Student: The target is an archaeal transcription regulator AsnC/Lrp ligand binding domain-containing protein.

Target sequence: MASLIAFVSIFVESPYMDDVVQALSRLDKVVDLYEVTGEFDIVTVVSASDIEEFRDVLKNKIMKVKGVKSTVSSIVLKTHKGSGSNGDILNPTSAVSASVSHQK

Starting antibody Fv, numbered sequentially along each of its heavy (HC) and light (LC) chains: VH: EVQLVQSGAEVKKPGASVKVSCKASGYTFTRYVMHWVRQAPGQGLEWIGGIQPGFGYKFYRRKFQGRVTMTADTSTSTVYMELSSLRSEDTAVYYCARDSYGGSLAFAYWGQGTLVTVSS VL: DVQVTQSPSSLSASVGDRVTITCRSSQSIDKDDPWNYLSWYLHKPGKAPQLLIYETSKNASGVPDRFSGSGSGTDFTLTISSLQPEDFATYYCQQSDGYSSTFGQGTKVEIK

This is the structural model for those sequences.
């Protein structure tokens, strides 16, 4: 089945971290959820059927969580190495591993 | 087809614990929150809490905090709810229910219910 | 916790009647907040509850158009435009704040 996979990096307002994690964990399209160090607080993996569904999840769900300050999305163009399952396991890509991407 | 199949009726004495299971099929188990709702005789519906089986996050109504534990076994696609220190007012039908609309806590899929009777 | 109160507690009606049930939340619900919505359920003895309305006004899959939901802020309404024999049941509203959920006490709709 064809799908769109994206990495969404999230900057969270202190003190909303636990609330944001809990809210994001409820989203069925968020298939992985990581607290991370560095410039962002959270990295999610989003699995959507197409770009329109991804935009809906991003704008109407993720970005509306209380405590989310900003997001940067990296849409996977091609998987070169990874587990290969739709939305199951984080697949590294050169775009995500190399740089911060644009918000949509 | 989404199906939620619960364990059978239980009779318990006050002070005991009960563990009810809910086996899920027909969907990706780890992507949806499973909730528990109960109805005591002559009473309305009461939300108890939920568990996200993929991430392990648990959400309990304050009234049940300290007495309820929810766990999930992803290898069997089964959620468990354990309620301890049972009282007669815990007599109820217990339902598992799946969140159906993107985290809105709207439940289109329900288990058949498990009657738990607490009698002295 | 948010408190949710339904009105009336019970009502008697005939097939074909227009029935209105209200639900009042102790906290205001922003209809544009995807984490804080109101839902409606139908419940018959011996059966699991059936979802009718989610996100205030959206009919769940397979729910007839005679059921409709509306409201904003603290006041919400379920309307059955023309009551059918299968609609005699207890109805519950449910409010979620994104972290927890509360059901109303129920409204029993009985045959007159």
């Amino acid at each position: 089945m064809a799908s769109l996979i994206a990495f969404v990096s999230i900057f969270v307002e202190s003190p909303y971290m636990d609330d944001v994690v809990q809210a994001l964990s409820r989203l069925d399209k968020v298939v992985d959820l990581y607290e991370v160090t560095g410039e962002f607080d959270i990295v999610t993996v989003v699995s959507a059927s197409d770009i329109e569904e991804f935009r809906d999840v991003l704008k109407n769900k993720i970005m509306k969580v209380k405590g989310v300050k900003s997001t940067v999305s990296s849409i996977v163009l091609k998987t070169h190495k990874g587990s290969g399952s739709n939305g199951d396991i984080l697949n590294p890509t050169s775009a995500v591993s190399a740089s911060v991407s644009h918000q949509k | 087809e989404v199906q939620l199949v619960q364990s059978g009726a239980e009779v318990k004495k006050p002070g005991a614990s009960v563990k009810v299971s809910c086996k899920a099929s027909g969907y990706t188990f780890t992507r949806y929150v499973m909730h528990w709702v109960r109805q005591a005789p002559g009473q309305g519906l009461e939300w108890i809490g939920g568990i996200q089986p993929g991430f392990g996050y648990k959400f309990y109504r304050r009234k049940f905090q300290g007495r309820v534990t929810m766990t999930a076994d992803t290898s069997t696609s089964t959620v468990y709810m354990e309620l301890s220190s049972l009282r007669s007012e815990d007599t109820a039908v217990y339902y598992c229910a799946r969140d159906s609309y993107g985290g809105s806590l709207a439940f289109a899929y329900w288990g058949q219910g498990t009657l738990v009777t607490v009698s002295s | 916790d948010v408190q949710v109160t339904q009105s009336p507690s019970s009502l008697s009606a005939s097939v074909g009647d227009r029935v209105t049930i209200t639900c009042r939340s102790s906290q205001s619900i922003d209809k544009d907040d995807p984490w804080n919505y109101l839902s409606w359920y139908l419940h018959k003895p011996g059966k699991a509850p059936q979802l009718l309305i989610y996100e205030t006004s959206k009919n769940a899959s397979g729910v007839p158009d005679r059921f409709s939901g509306s409201g904003s802020g603290t006041d919400f309404t379920l309307t059955i435009s023309s009551l059918q024999p299968e609609d005699f049941a207890t109805y519950y509203c449910q409010q979620s704040d994104g972290y927890s959920s509360t059901f109303g006490q129920g409204t029993k709709v009985e045959i007159k």

Tutor: Every structure and outcome we discuss is a computed prediction, and none has been measured in an experiment.

Student: The first mutant swaps HC Tyr57 to Lys in CDR-H2. The starting antibody has no reliable placement on the target, so the tyrosine's contacts are unknown. What consequence does this have for binding?

Tutor: Predicted binding becomes weaker. The mutant cannot be placed reliably either, so there are no contacts to explain why.

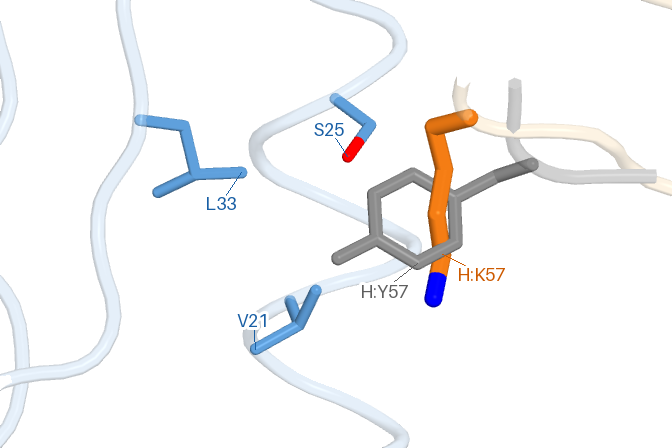
HC Tyr57 to Lys near target Val21, Ser25 and Leu33, with the old side chain gray, the new one orange and target residues blue. These views use one predicted model apiece and draw its polar contacts as dashes; the text counts only contacts that most of the models share.

Student: Can you tell me whether HC Gln52 to Arg, in the same loop and also without known contacts, damages the interface?

Tutor: No, it is predicted to benefit binding greatly, and this mutant becomes the parent sequence. The antibody now takes a definite pose, with HC Arg52 hydrogen bonding to the backbone of target Ser25, Leu27 and Val30. Its long reach and spread of hydrogen bond donors probably anchor it where a target helix gives way to a loop.

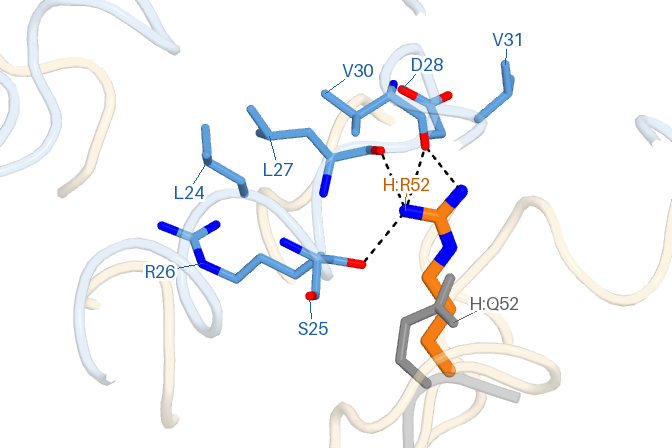
HC Gln52 to Arg, with target Ser25, Leu27 and Val30.

Student: HC Gly102 in CDR-H3 only grazes target Leu27, Asp28 and Lys61. I'm worried HC Gly102 to Phe might wreck binding. Should I be?

Tutor: Binding is predicted to worsen, yes. The ring lies against target Lys29, Val57 and Lys61, but that may not repay the loss of glycine's flexibility.

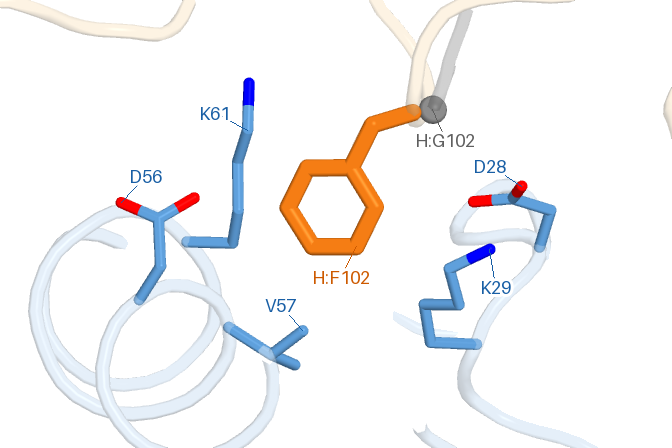
HC Gly102 to Phe, with target Lys29, Val57 and Lys61.

Student: HC Tyr32 in CDR-H1 rests against target Asp28. Does HC Tyr32 to Arg improve binding, or is it a liability?

Tutor: It's a predicted liability. The arginine keeps that contact and adds a salt bridge to target Asp28. Perhaps the charge pair, competing with water, is worth less than the ring's packing.

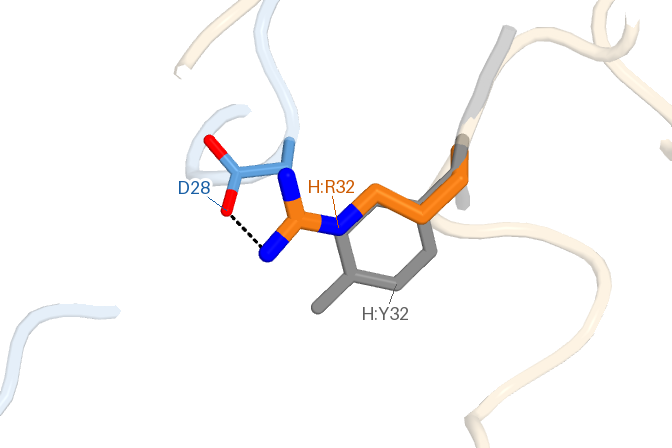
HC Tyr32 to Arg, beside target Asp28.

Student: HC Thr30, also in CDR-H1, makes no lasting contact with the target. Explain what HC Thr30 to Gln does.

Tutor: It severely impairs modelled binding, though the glutamine makes no lasting contact either. HC Arg31 leaves target Val31, while HC Phe59 meets target Gln22 and Arg26. The threonine may help shape its loop, but the contacts don't explain so large a drop.

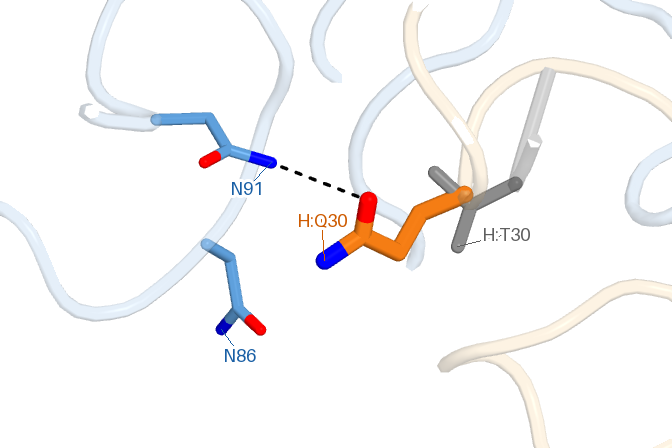
HC Thr30 to Gln, with target Asn86 and Asn91.

Student: In the parent sequence, HC Tyr57 lies against Gln22, Ser25 and Arg26 on the target helix. What follows from HC Tyr57 to Ile?

Tutor: Computed binding becomes weaker. Isoleucine keeps target Gln22 and Ser25, but both it and LC Trp35 lose touch with target Arg26, and extra packing by HC Phe55 and HC Phe59 doesn't compensate. A wholly nonpolar side chain may suit this polar patch poorly.

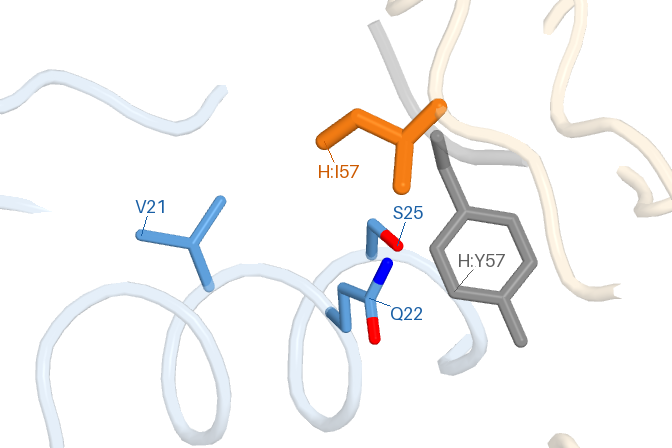
HC Tyr57 to Ile near target Val21, Gln22 and Ser25, with the old binder laid onto the new pose.

Student: Does HC Gly102 to Glu, at the glycine that skims target Leu27, Asp28 and Lys61, damage the interface?

Tutor: Yes, predicted binding suffers. The glutamate forms a salt bridge with target Lys29 and hydrogen bonds with target Asp28, and LC Glu55 pairs with target Lys61. However, the new negative charge sits near that of target Asp28. This repulsion and a less flexible loop may outweigh the gains.

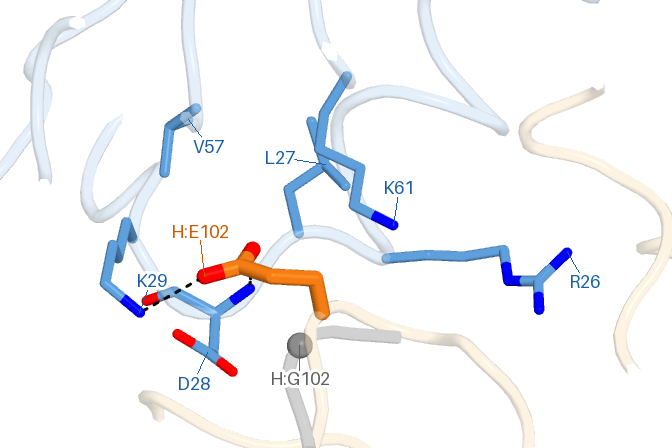
HC Gly102 to Glu, with target Asp28, Lys29 and Lys61.

Student: Should I worry about HC Gly102 to Ser, a smaller swap at that lightly touching position?

Tutor: Yes, binding is predicted to worsen, despite a hydrogen bond to target Asp28. With bulky, charged and small polar replacements all falling short, I infer that the loop needs a backbone shape that glycine adopts most easily.

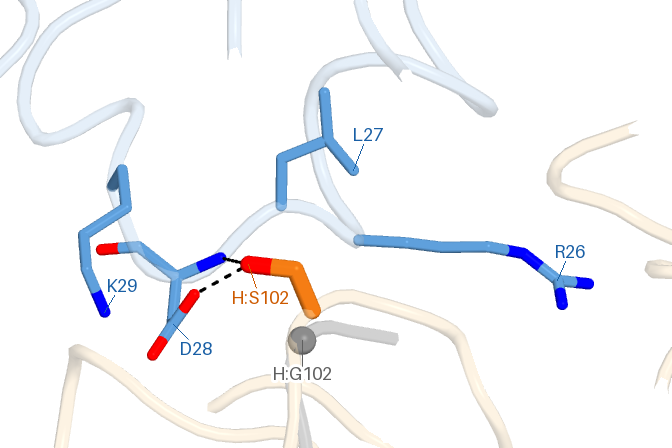
HC Gly102 to Ser, with target Leu27, Asp28 and Lys29.

Student: HC Val33 in CDR-H1 touches target Arg26, and LC Tyr99 in CDR-L3 touches target Ala23. Is HC Val33 to Glu with LC Tyr99 to Asp an improvement or a liability?

Tutor: It's a major liability in the prediction, and the antibody no longer settles into a dependable pose. Putting charges at packing positions may be costly, but neither swap can be blamed alone.

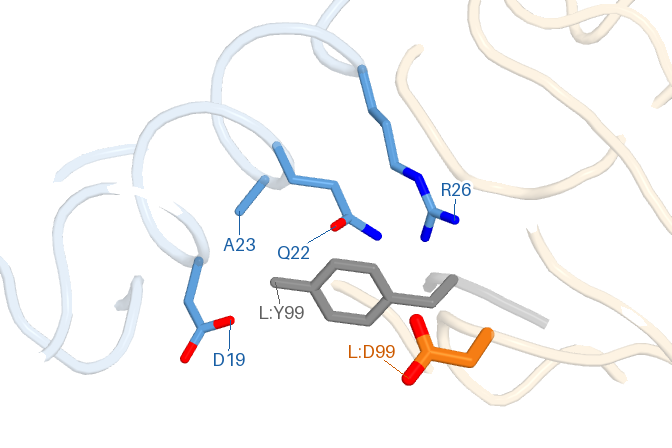
LC Tyr99 to Asp, with target Asp19, Gln22, Ala23 and Arg26.

Student: Explain what HC Arg52 to Gln does together with HC Tyr57 to Leu. The arginine holds the target backbone at Ser25, Leu27 and Val30, and the tyrosine covers target Gln22, Ser25 and Arg26.

Tutor: The pair sharply impairs expected binding, and the placement becomes uncertain. Losing the arginine anchor is a plausible cause, since the starting antibody also lacks it and has no clear pose, but the leucine may contribute.

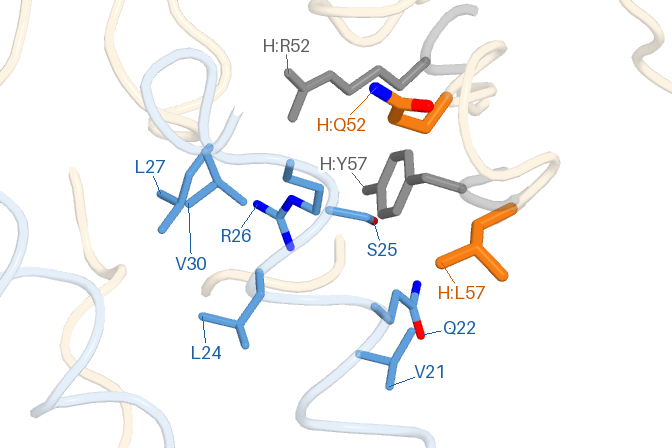
HC Arg52 to Gln and HC Tyr57 to Leu, with target Gln22, Ser25, Arg26, Leu27 and Val30.

Student: Another mutant combines HC Tyr57 to Asp with HC Gly103 to Trp. The tyrosine has those same helix contacts, and the CDR-H3 glycine's backbone hydrogen bonds to target Arg26. What is the consequence?

Tutor: Predicted binding becomes much weaker, with no trustworthy pose. Tryptophan might crowd the interface, or aspartate might resist burial against the helix. Their effects can't be separated.

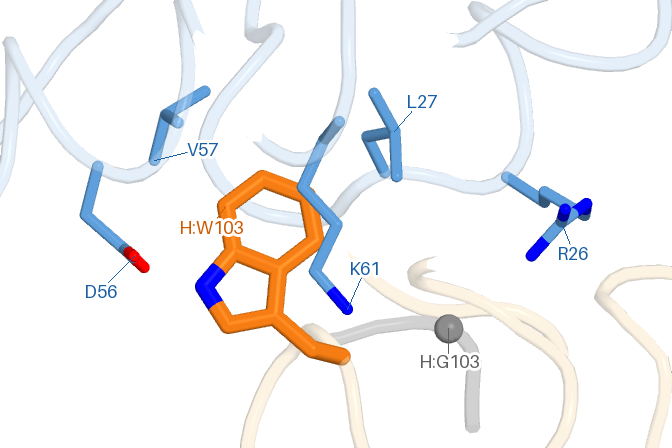
HC Gly103 to Trp near target Arg26, Leu27 and Lys61, with the mutant laid onto the earlier design's pose.

Student: LC Gly98 in CDR-L3 also hydrogen bonds to target Arg26 through its backbone. Can you tell me whether LC Gly98 to Pro harms the interface?

Tutor: No, it is expected to benefit binding, and the swap joins the parent sequence. Proline keeps the bond and adds packing against target Ala23. The pose shifts: HC Asp99 forms a salt bridge with target Arg26, and HC Phe59 meets that arginine as HC Tyr57 and LC Trp35 leave it. A stiffer loop may favor this arrangement.

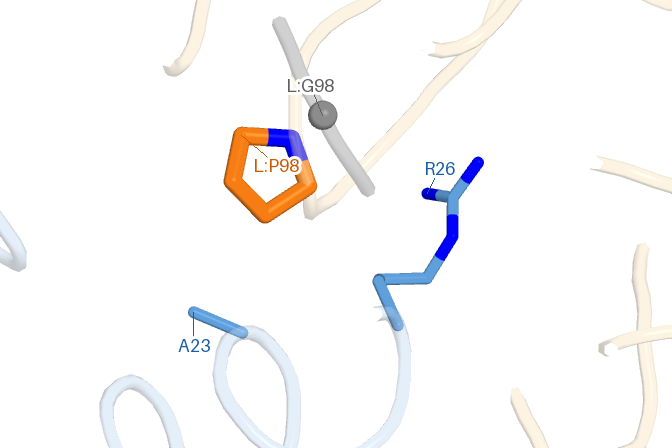
LC Gly98 to Pro near target Ala23 and Arg26, with the old binder laid onto the new pose.

Student: LC Tyr99 now sits against target Asp19 and Gln22 and hydrogen bonds to that aspartate's backbone. I'm worried LC Tyr99 to Phe might wreck binding. Should I be?

Tutor: Yes, binding is predicted to worsen greatly. The ring's contacts remain, but the hydrogen bond goes with the hydroxyl. The salt bridge from HC Asp99 to target Arg26 also disappears, as does the contact of LC Pro98 with target Ala23. The hydroxyl seems to steady this particular pose.

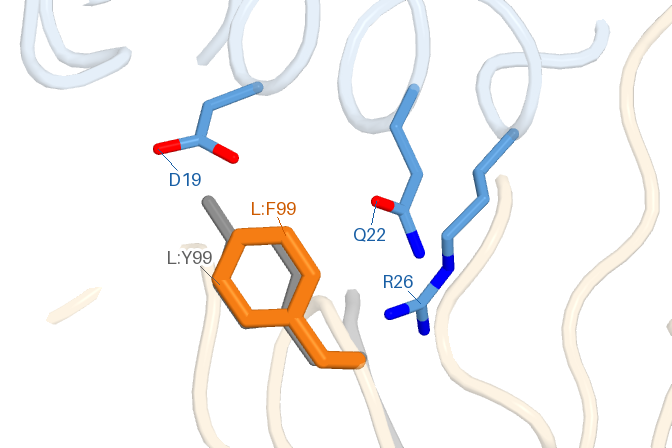
LC Tyr99 to Phe near target Asp19, Gln22 and Arg26, with the old binder laid onto the new pose.

Student: HC Arg52 still grips the target backbone, and HC Leu105 in CDR-H3 leans on target Arg26. Does HC Arg52 to Thr with HC Leu105 to Trp improve binding, or is it a liability?

Tutor: It's a large predicted liability. Tryptophan still meets target Arg26, but threonine merely rests against target Ser25. The pose moves and HC Asp99 loses its salt bridge. I suspect the missing backbone bonds, though this mutant isolates neither swap.

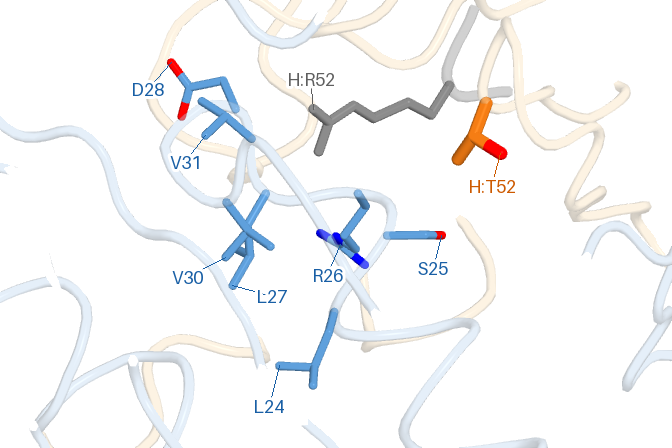
HC Arg52 to Thr, with target Ser25, Leu27 and Val30.

Student: Explain what HC Arg52 to Lys does alone, given the arginine's bonds to target Ser25, Leu27 and Val30.

Tutor: It strongly impairs computed binding. Lysine bonds only to the backbone of target Ser25. Positive charge is apparently not enough, probably because arginine's broad, flat tip can span carbonyls that lysine's amine cannot.

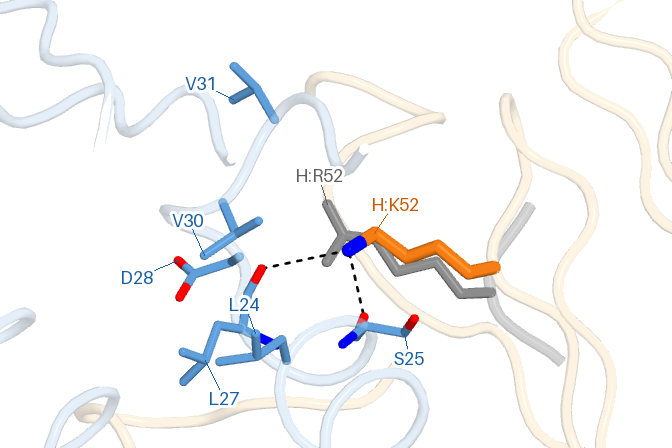
HC Arg52 to Lys, with target Ser25, Leu27 and Val30.

Student: HC Tyr57 now contacts target Val21 and Gln22, hydrogen bonding to the latter and to the backbone of target Asp18. LC Tyr99 bonds to target Asp19. What consequence does HC Tyr57 to Trp with LC Tyr99 to His have?

Tutor: Modelled binding becomes far weaker. Tryptophan lies along target Gln22, Ser25 and Arg26, bonding to the glutamine's backbone, while histidine only brushes target Arg26. HC Phe55 leaves target Leu33, and the HC Asp99 salt bridge breaks. Losing the LC tyrosine's bond may matter again, but either swap could be responsible.

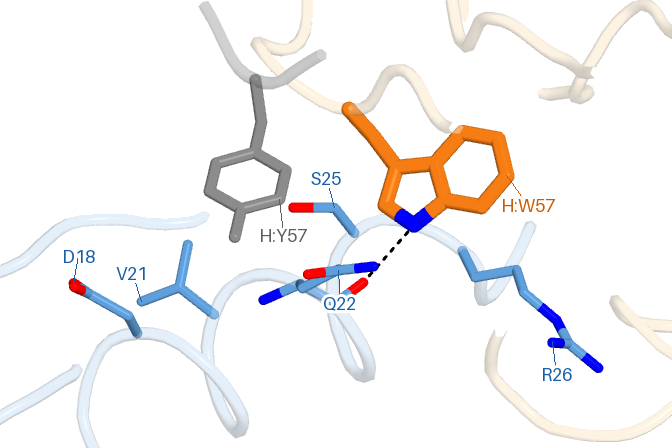
HC Tyr57 to Trp, with target Asp18, Gln22, Ser25 and Arg26.

Student: Does HC Tyr57 to Thr with HC Tyr101 to Glu damage the interface? The first tyrosine engages target Asp18, Val21 and Gln22, while the second, in CDR-H3, has no consistent target partner.

Tutor: No, the pair is predicted to benefit binding, and both swaps enter the parent sequence. Threonine fits against target Val21, Gln22 and Ser25 and hydrogen bonds to the serine, while the HC Lys58 backbone bonds to target Gln22. A small polar residue may let CDR-H2 sit closer. HC Glu101 lies near the like charge of target Asp28, which looks unhelpful, but the credit can't be divided.

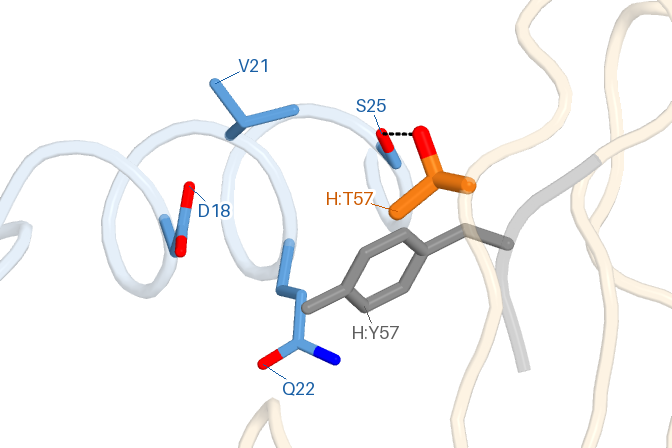
HC Tyr57 to Thr, with target Val21, Gln22 and Ser25.

Student: In this parent sequence, LC Tyr99 rests against target Asp19 and Gln22. Should I worry about LC Tyr99 to Phe here?

Tutor: No, it seems to leave predicted binding about the same, and the parent sequence keeps its tyrosine. Phenylalanine packs similarly, while HC Arg31 gains a salt bridge to target Asp88 and HC Thr57 loses target Val21. The tyrosine no longer hydrogen bonds to the target here, which probably explains why its hydroxyl is now dispensable.

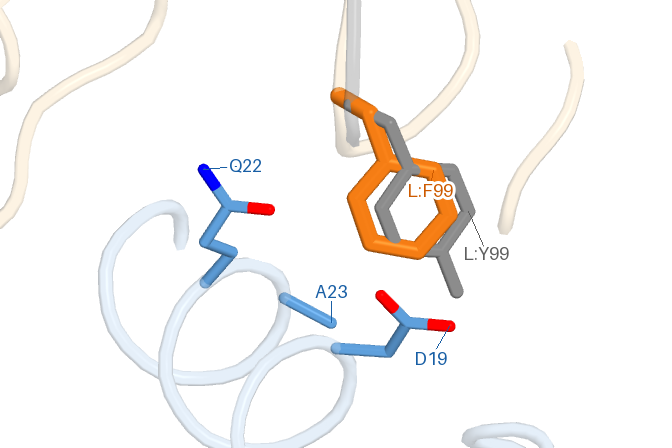
LC Tyr99 to Phe, with target Asp19, Gln22 and Ala23.

Student: Which design comes out best overall?

Tutor: The one carrying HC Gln52 to Arg, HC Tyr57 to Thr, HC Tyr101 to Glu and LC Gly98 to Pro. It has a confidently modelled interface and is predicted to bind far better than the starting antibody.

Its sequence: VH: EVQLVQSGAEVKKPGASVKVSCKASGYTFTRYVMHWVRQAPGQGLEWIGGIRPGFGTKFYRRKFQGRVTMTADTSTSTVYMELSSLRSEDTAVYYCARDSEGGSLAFAYWGQGTLVTVSS VL: DVQVTQSPSSLSASVGDRVTITCRSSQSIDKDDPWNYLSWYLHKPGKAPQLLIYETSKNASGVPDRFSGSGSGTDFTLTISSLQPEDFATYYCQQSDPYSSTFGQGTKVEIK

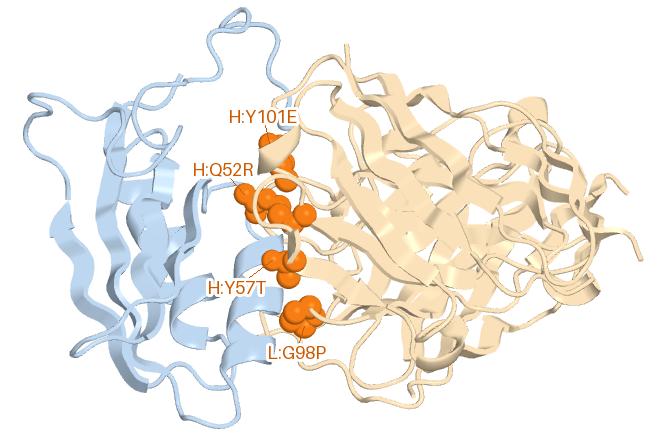
The whole final complex, with the target pale blue, the binder pale orange and side chains that differ from the start as orange spheres.

Student: So what does this target want from a binder?

Tutor: Above all, the predictions favor arginine at HC 52, bonding to the backbone of target Ser25, Leu27 and Val30. Beside it, HC Phe55 covers the target from Val30 to Leu33, and threonine at HC 57 suits the helix, at least when paired with HC Glu101.

Target Arg26 is the other hub. It pairs with HC Asp99, hydrogen bonds to HC His35 and the CDR-L3 backbone, and is flanked by the nonpolar HC Val33, HC Phe59 and HC Leu105. Nearby, the predictions favor proline at LC 98 and tyrosine at LC 99, whose hydroxyl matters in some poses. LC Pro34, LC Trp35 and LC Tyr37 complete the interface around target Lys61.

They also favor keeping HC Gly102, HC Thr30 and HC Tyr32. They disfavor lysine at HC 52, lysine or isoleucine at HC 57, and acidic residues at HC 33 and LC 99 together. An added salt bridge or hydrogen bond is no guarantee of better predicted binding, so judge each swap in the sequence that carries it.